The starting design is an 80-residue minibinder against a phage gp6-like head-tail connector protein from Bacteroidales.

Target: MSYIDLKTAKKHLIIEDDFTDDDEYIAMLIEVAEKTVSEEICEDLKDLEDEGGKIPPPLLYAICLQIGDYYAHRETINFGPSMNLIPVYKRLIGLYRNYSK

Starting binder: SLSKESKRILLMYANLLIKFLEDPGDGSPTLIADIRNAMIELIREHYEKKTAKRKAKEFNKAKTKKKLLKVLKKLRKELN

Here is the predicted structure of the unmutated complex.
Amino acid sequence: MSYIDLKTAKKHLIIEDDFTDDDEYIAMLIEVAEKTVSEEICEDLKDLEDEGGKIPPPLLYAICLQIGDYYAHRETINFGPSMNLIPVYKRLIGLYRNYSK
Amino acid sequence: SLSKESKRILLMYANLLIKFLEDPGDGSPTLIADIRNAMIELIREHYEKKTAKRKAKEFNKAKTKKKLLKVLKKLRKELN
């Protein structure tokens, strides 16, 4: 189950719908970003869903930040997440971090 | 001037941060400074030095959500 679909991710990345060259890679980035956020907050994202199956917007924005950072640096294997957005990302996930784990 | 890739990166993050500021959900109101500083660093990374200094000064003056949205939307318009 994915909280961000490929069409939404491509719109975020400013990639035209009919440019499909990176579709498989972007789908993988979605999975990686969602798993990374889940691991960093020590929660299954499913446990944070509201009645409509939506997760809190700050976590969606954190996932989008991760996808954007990975995609922007896709040709620089030794680059991690962008240092410029790490504080924003950490604040977003920090709202939901389960410190009991 | 900005490369196509720099424009795309700046526009991508400006769009996301505008959306977050307009609909933060449970997000902390104290993120204003973090967002401002993140955009200043992106500006310094992608714009030539003189332009980056001018734009960073504009962003440094944006101490409220409303002001930060205004400068972000101005930047988004310039990038489109």

The binder's first helix lies along a surface running from target R74 and I14, past L65, to Y61 and L92. A loop then leads into the second helix, which meets target N84, V88 and R91.

All structures and binding effects here come from computation, not experiment. Each design swaps one binder residue in the running best, initially the starting design, and is compared with it.

## Design 1: M12Q

How does binding shift, if at all, with M12Q?

Prediction: It shifts sharply downward. In the first helix, binder M12 nestles against target H12, L13 and G68. Glutamine is similar in size but polar, and probably suits this spot poorly; it yields no reliable pose.

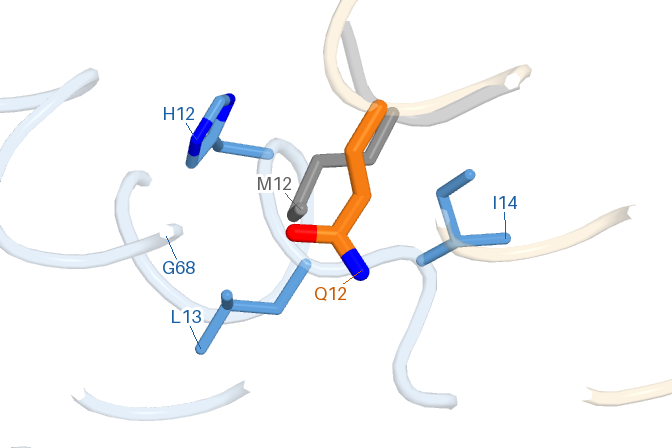
M12Q, with the old side chain gray, the new one orange, and target H12, L13, I14 and G68 blue. Here and below, any dashes link polar atoms that lie close in one sampled model; a bond that most other predictions lack is treated as absent in the text.

## Design 2: D26L

Can you tell whether binding gets worse or better with D26L?

Prediction: Most likely neither. This loop position trades a hydrogen bond to target Y96 for packing against target P58 and Y61. Other binder contacts with Y61 rearrange, so gains may offset losses. The running best stands.

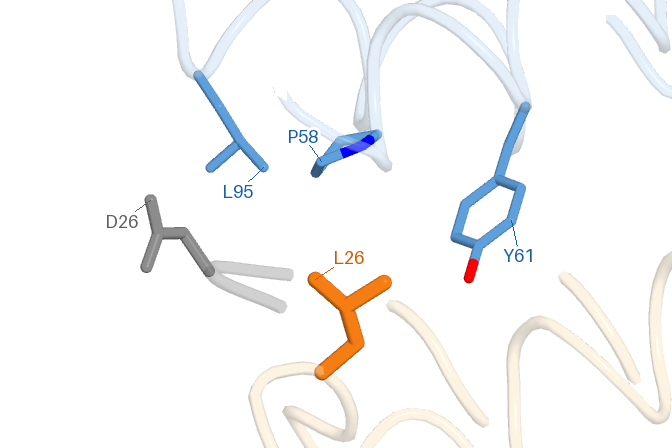
D26L near target P58, Y61 and L95, with the old binder laid onto the new pose.

## Design 3: Y13F

Would the binder bind better or worse after Y13F?

Prediction: Worse, apparently. Binder Y13, in the first helix, rests on target L65 and L85 and hydrogen-bonds to the backbone of target D69. Phenylalanine lacks only the hydroxyl, which suggests that this bond matters, though the new pose is uncertain.

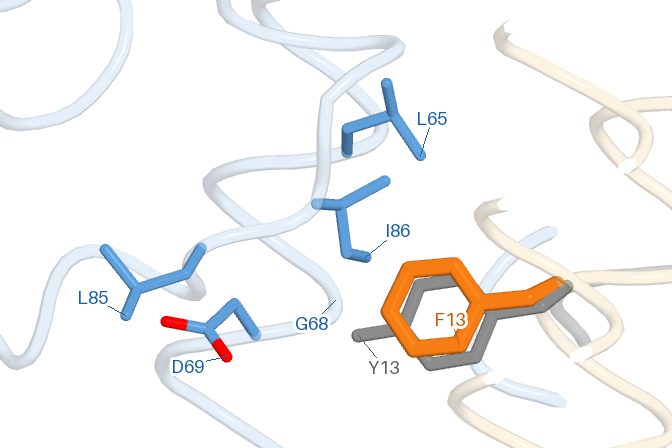
Y13F beside target L65, D69 and L85.

## Design 4: M12R

Is binding worse or better with M12R?

Prediction: Far worse. Methionine's place against target H12, L13 and G68 now has to take a longer, charged group, and no dependable pose emerges. As with glutamine, burying a polar side chain is the likely cost.

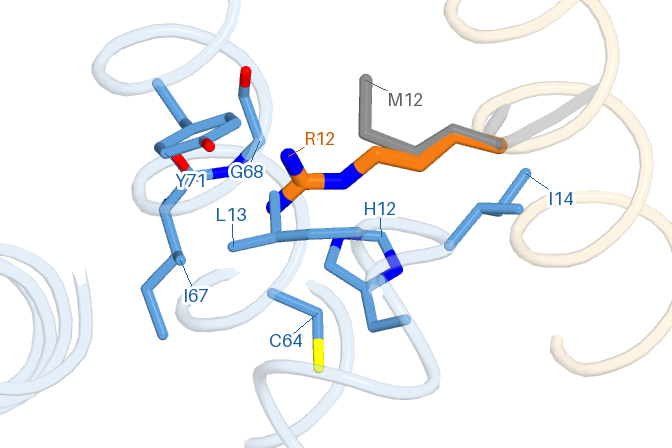
M12R laid onto the earlier design's pose, near target H12, L13 and G68.

## Design 5: E5W

Which way, if any, does binding shift with E5W?

Prediction: It shifts downward. Early in the first helix, binder E5 forms a salt bridge with target R74. Tryptophan's placement is unclear, but it cannot supply the negative charge, which plausibly explains the loss.

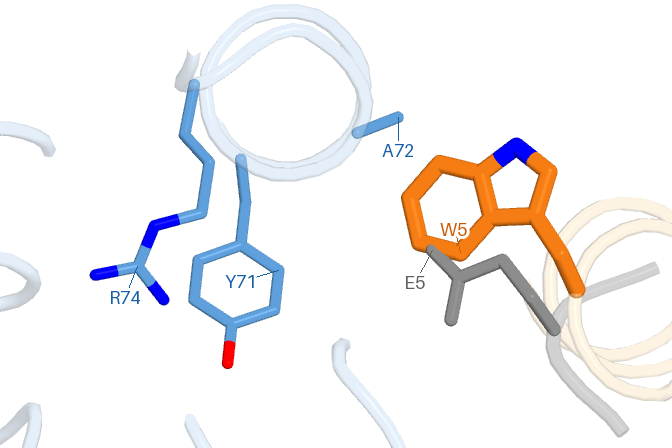
E5W beside target Y71, A72 and R74.

## Design 6: Y13V

Does binding get worse or better with Y13V?

Prediction: Much worse, most likely. Valine cannot make tyrosine's bond to target D69 and is probably too short to span target L65 and L85. The model cannot place this binder with confidence.

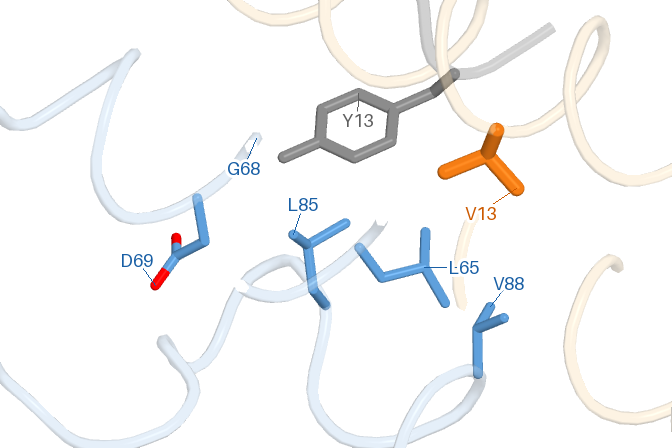
Y13V near target L65, D69 and L85.

## Design 7: Y13L

Would the binder do better or worse after Y13L?

Prediction: Far worse, apparently, and again without a trustworthy pose. Leucine is larger than valine and suits a helix better, yet hydrophobic bulk alone seems unable to replace tyrosine's ring and its bond to target D69.

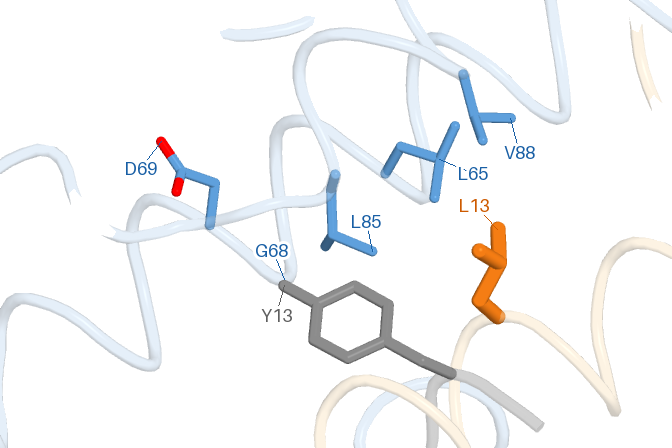
Y13L near target L65, D69 and L85.

## Design 8: D23L

Is binding to the target worse or better with D23L?

Prediction: Neither; about unchanged. In the loop, a backbone hydrogen bond to target Y61 gives way to packing against target P57, P58 and Y61. Polar links to target Y96 and R91 disappear elsewhere, perhaps cancelling any gain. The starting design remains the running best.

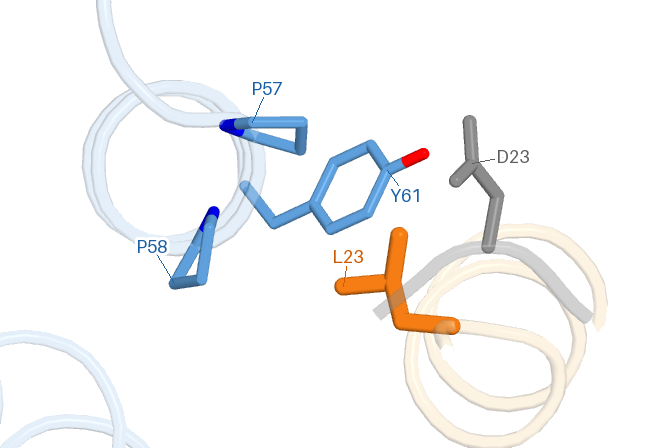
D23L beside target P57, P58 and Y61.

## Design 9: L17F

Can you say how binding shifts, if at all, with L17F?

Prediction: It shifts upward. Binder L17, in the first helix, only grazes target V88. Phenylalanine reaches target L65, while binder D34 gains packing against target P87 and V88. The larger ring probably fills spare room. L17F joins the running best.

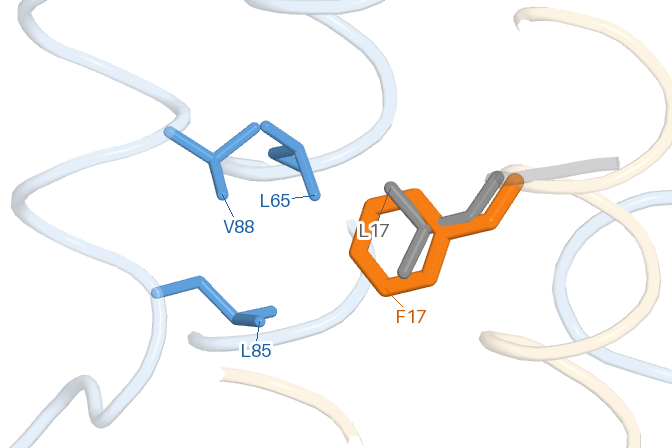
L17F among target L65, L85 and V88.

## Design 10: Y13K

Will binding get worse or better with Y13K?

Prediction: Worse, most likely. Lysine still lies against target L65 and L85, and replaces the backbone bond to target D69 with a salt bridge. A flexible, charged chain may be costlier to hold here than a rigid ring.

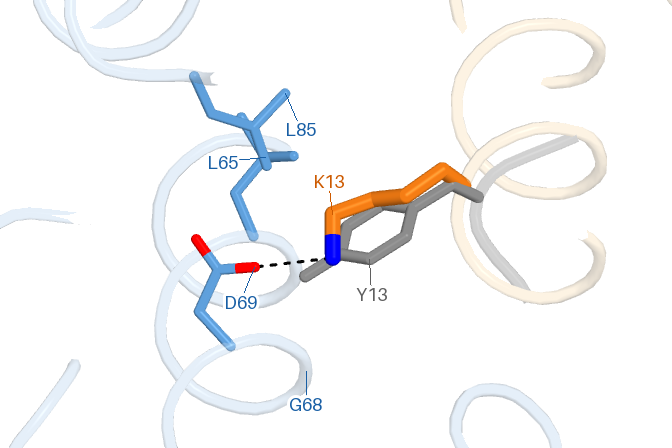
Y13K beside target L65, D69 and L85.

## Design 11: P24M

Would the binder bind better or worse after P24M?

Prediction: Worse, apparently. Binder P24 just brushes target P58, and methionine finds no lasting partner. The contacts explain little; proline may help by restraining the loop.

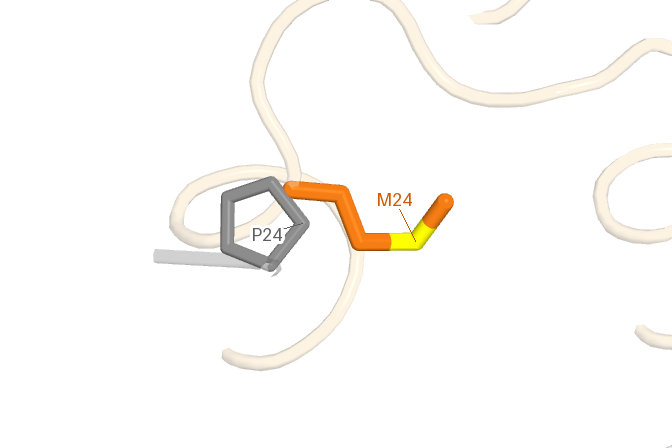
P24M, with no target residue close enough to be drawn.

## Design 12: F20I

Is binding worse or better with F20I?

Prediction: Far better. Late in the first helix, isoleucine touches target Y61 and L92, just as phenylalanine does. Nearby, binder D23 gains a hydrogen bond and packing with target Y61, so the smaller side chain may let the loop settle closer. F20I is carried forward with L17F.

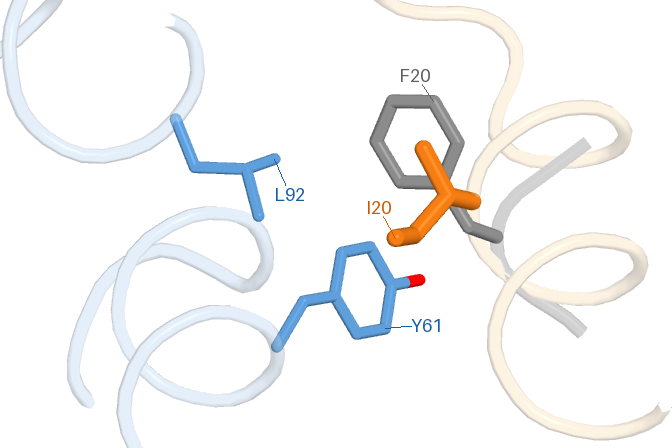
F20I beside target Y61 and L92.

## Design 13: L16M

How does binding shift, if at all, with L16M?

Prediction: It shifts downward. From the first helix, both side chains meet target H12, Y61, C64 and L65, so the contacts do not explain the drop. Leucine's branched shape may simply fit more snugly.

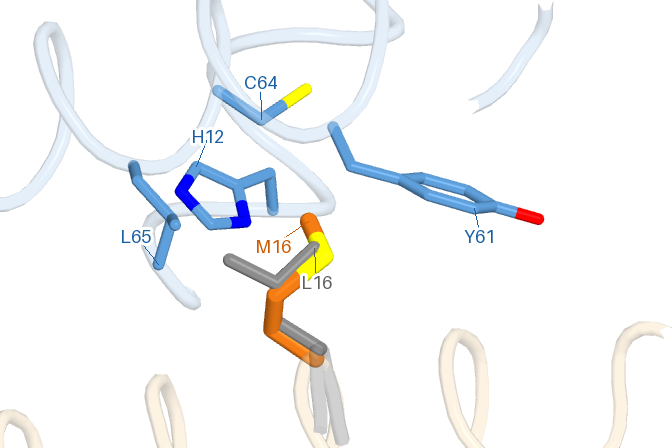
L16M among target H12, Y61, C64 and L65.

## Design 14: Y13F

With F17 and I20 now in the binder, does Y13F make binding worse or better?

Prediction: Much worse, most likely. Tyrosine here touches target L85 and still bonds to the backbone of target D69. Removing its hydroxyl again leaves the pose unresolved, strengthening the case for that bond as an anchor.

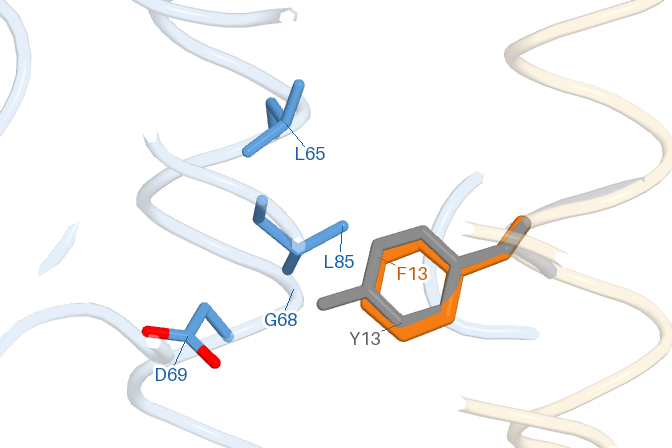
Y13F laid onto the earlier design's pose, near target L65, D69 and L85.

## Design 15: D26L

Would the present running best bind better or worse after D26L?

Prediction: Better. Binder D26 now has no stable target partner, and leucine adds packing against target P58 and Y61. Unlike in design 2, no contacts are surrendered, which may explain the different outcome. D26L joins the running best.

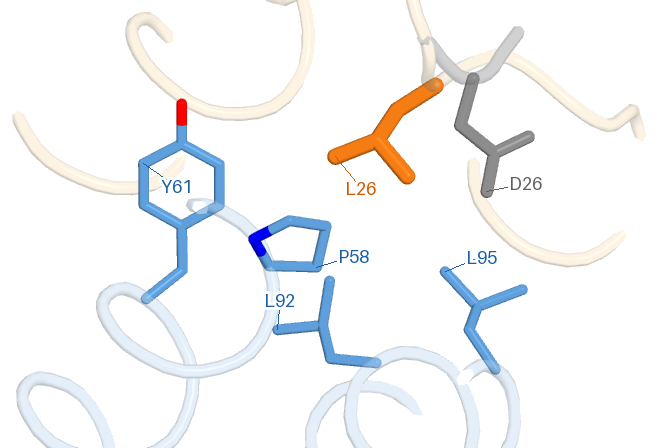
D26L near target P58, Y61, L92 and L95.

## Design 16: D34Y

Is binding to the target worse or better with D34Y?

Prediction: Worse. In the second helix, binder D34 sits against target P87 and V88 and pairs with the charge of target R91. Tyrosine touches these residues but forfeits the salt bridge, while binder F17 and K19 lose contact with target V88 and Y61, respectively. Any of these losses could contribute.

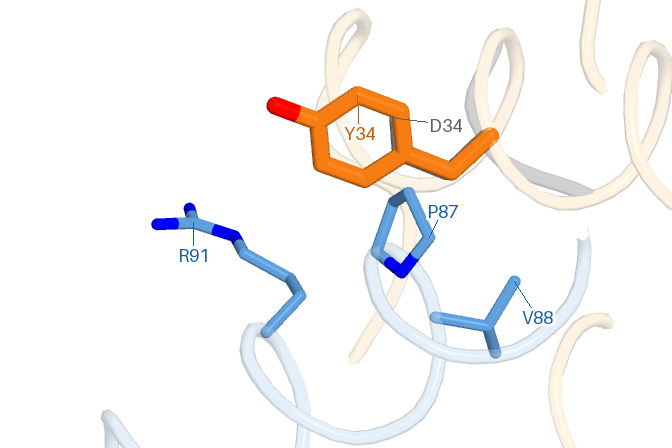
D34Y beside target P87, V88 and R91.

## Design 17: L26Y

Which way, if any, does binding shift with L26Y?

Prediction: It shifts downward. Tyrosine keeps leucine's contact with target P58 but exchanges target Y61 for P57. The ring may be too bulky to tuck in where leucine sits.

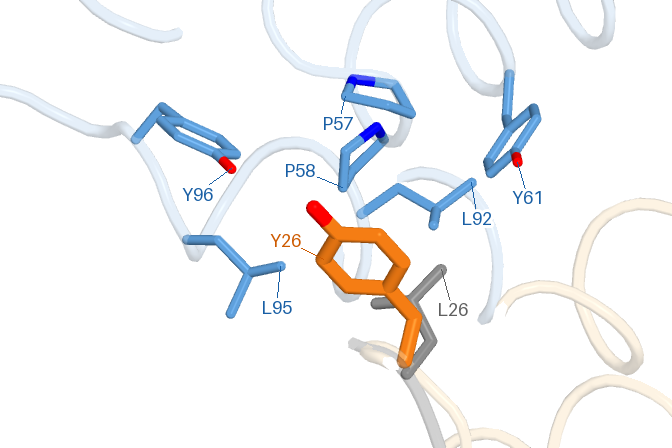
L26Y near target P57, P58 and Y61.

## Design 18: K19L

Can you tell whether binding gets worse or better with K19L?

Prediction: Most likely neither. Both side chains lean on target Y61 from the first helix, suggesting that lysine's charge matters little here. The swap is not kept.

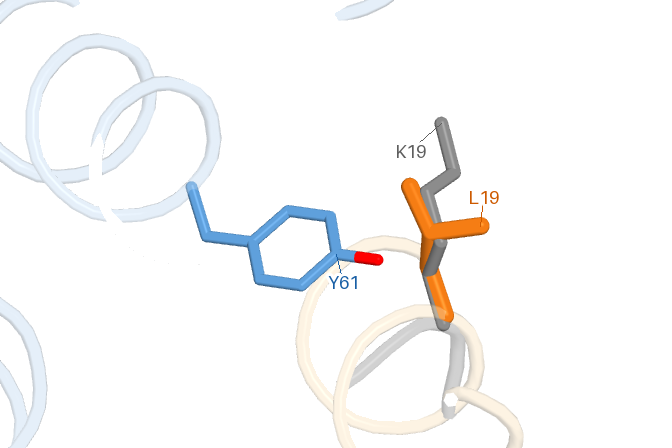
K19L beside target Y61.

## Design 19: R8E

Would the binder bind better or worse after R8E?

Prediction: Far worse, apparently. Binder R8, in the first helix, sits near the like charge of target R74, but it also hydrogen-bonds to the backbone of target L13 and lies against target I14 and Y71. Glutamate scarcely reaches I14, and binder E5 loses its salt bridge to R74. These losses probably outweigh any relief from repulsion.

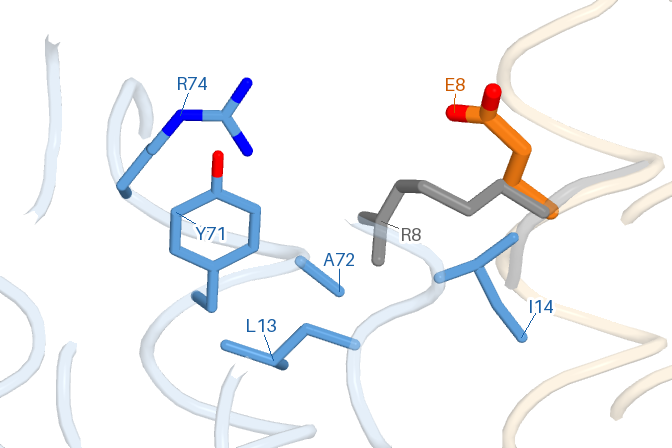
R8E near target L13, I14, Y71 and R74.

## What the target wants

The overall best is design 15, which carries L17F, F20I and D26L and is predicted to bind far better than the start.

Final binder: SLSKESKRILLMYANLFIKILEDPGLGSPTLIADIRNAMIELIREHYEKKTAKRKAKEFNKAKTKKKLLKVLKKLRKELN

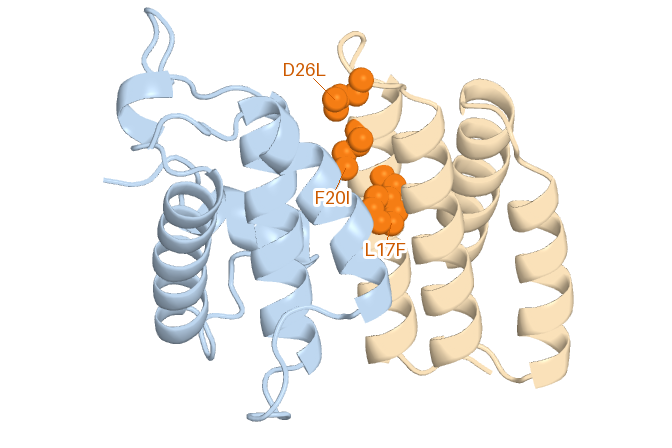
The final complex, target pale blue and binder pale orange, with the side chains from L17F, F20I and D26L as orange spheres.

The predictions favor a closely fitted, largely hydrophobic face on the binder's first helix: M12 against target H12, L13 and G68; L16 against target Y61, C64 and L65; F17 against target V88 in the final model; and I20 against target Y61 and L92. With that face in place, they favor leucine at loop position 26, beside target P58 and Y61. Shape seems to count for more than bulk, since phenylalanine is preferred at 17 but isoleucine at 20.

They also favor keeping specific polar links: binder Y13 and R8 to the target backbone at D69 and L13, and acidic binder E5 and D34 to target R74 and R91. Binder positions 19 and 23 accept leucine with little predicted change.

The swaps to avoid, by these predictions, are polar or charged residues at 12, any tested replacement for Y13, charge reversal at 8, large aromatics at 5, 26 or 34, and methionine in place of L16 or P24.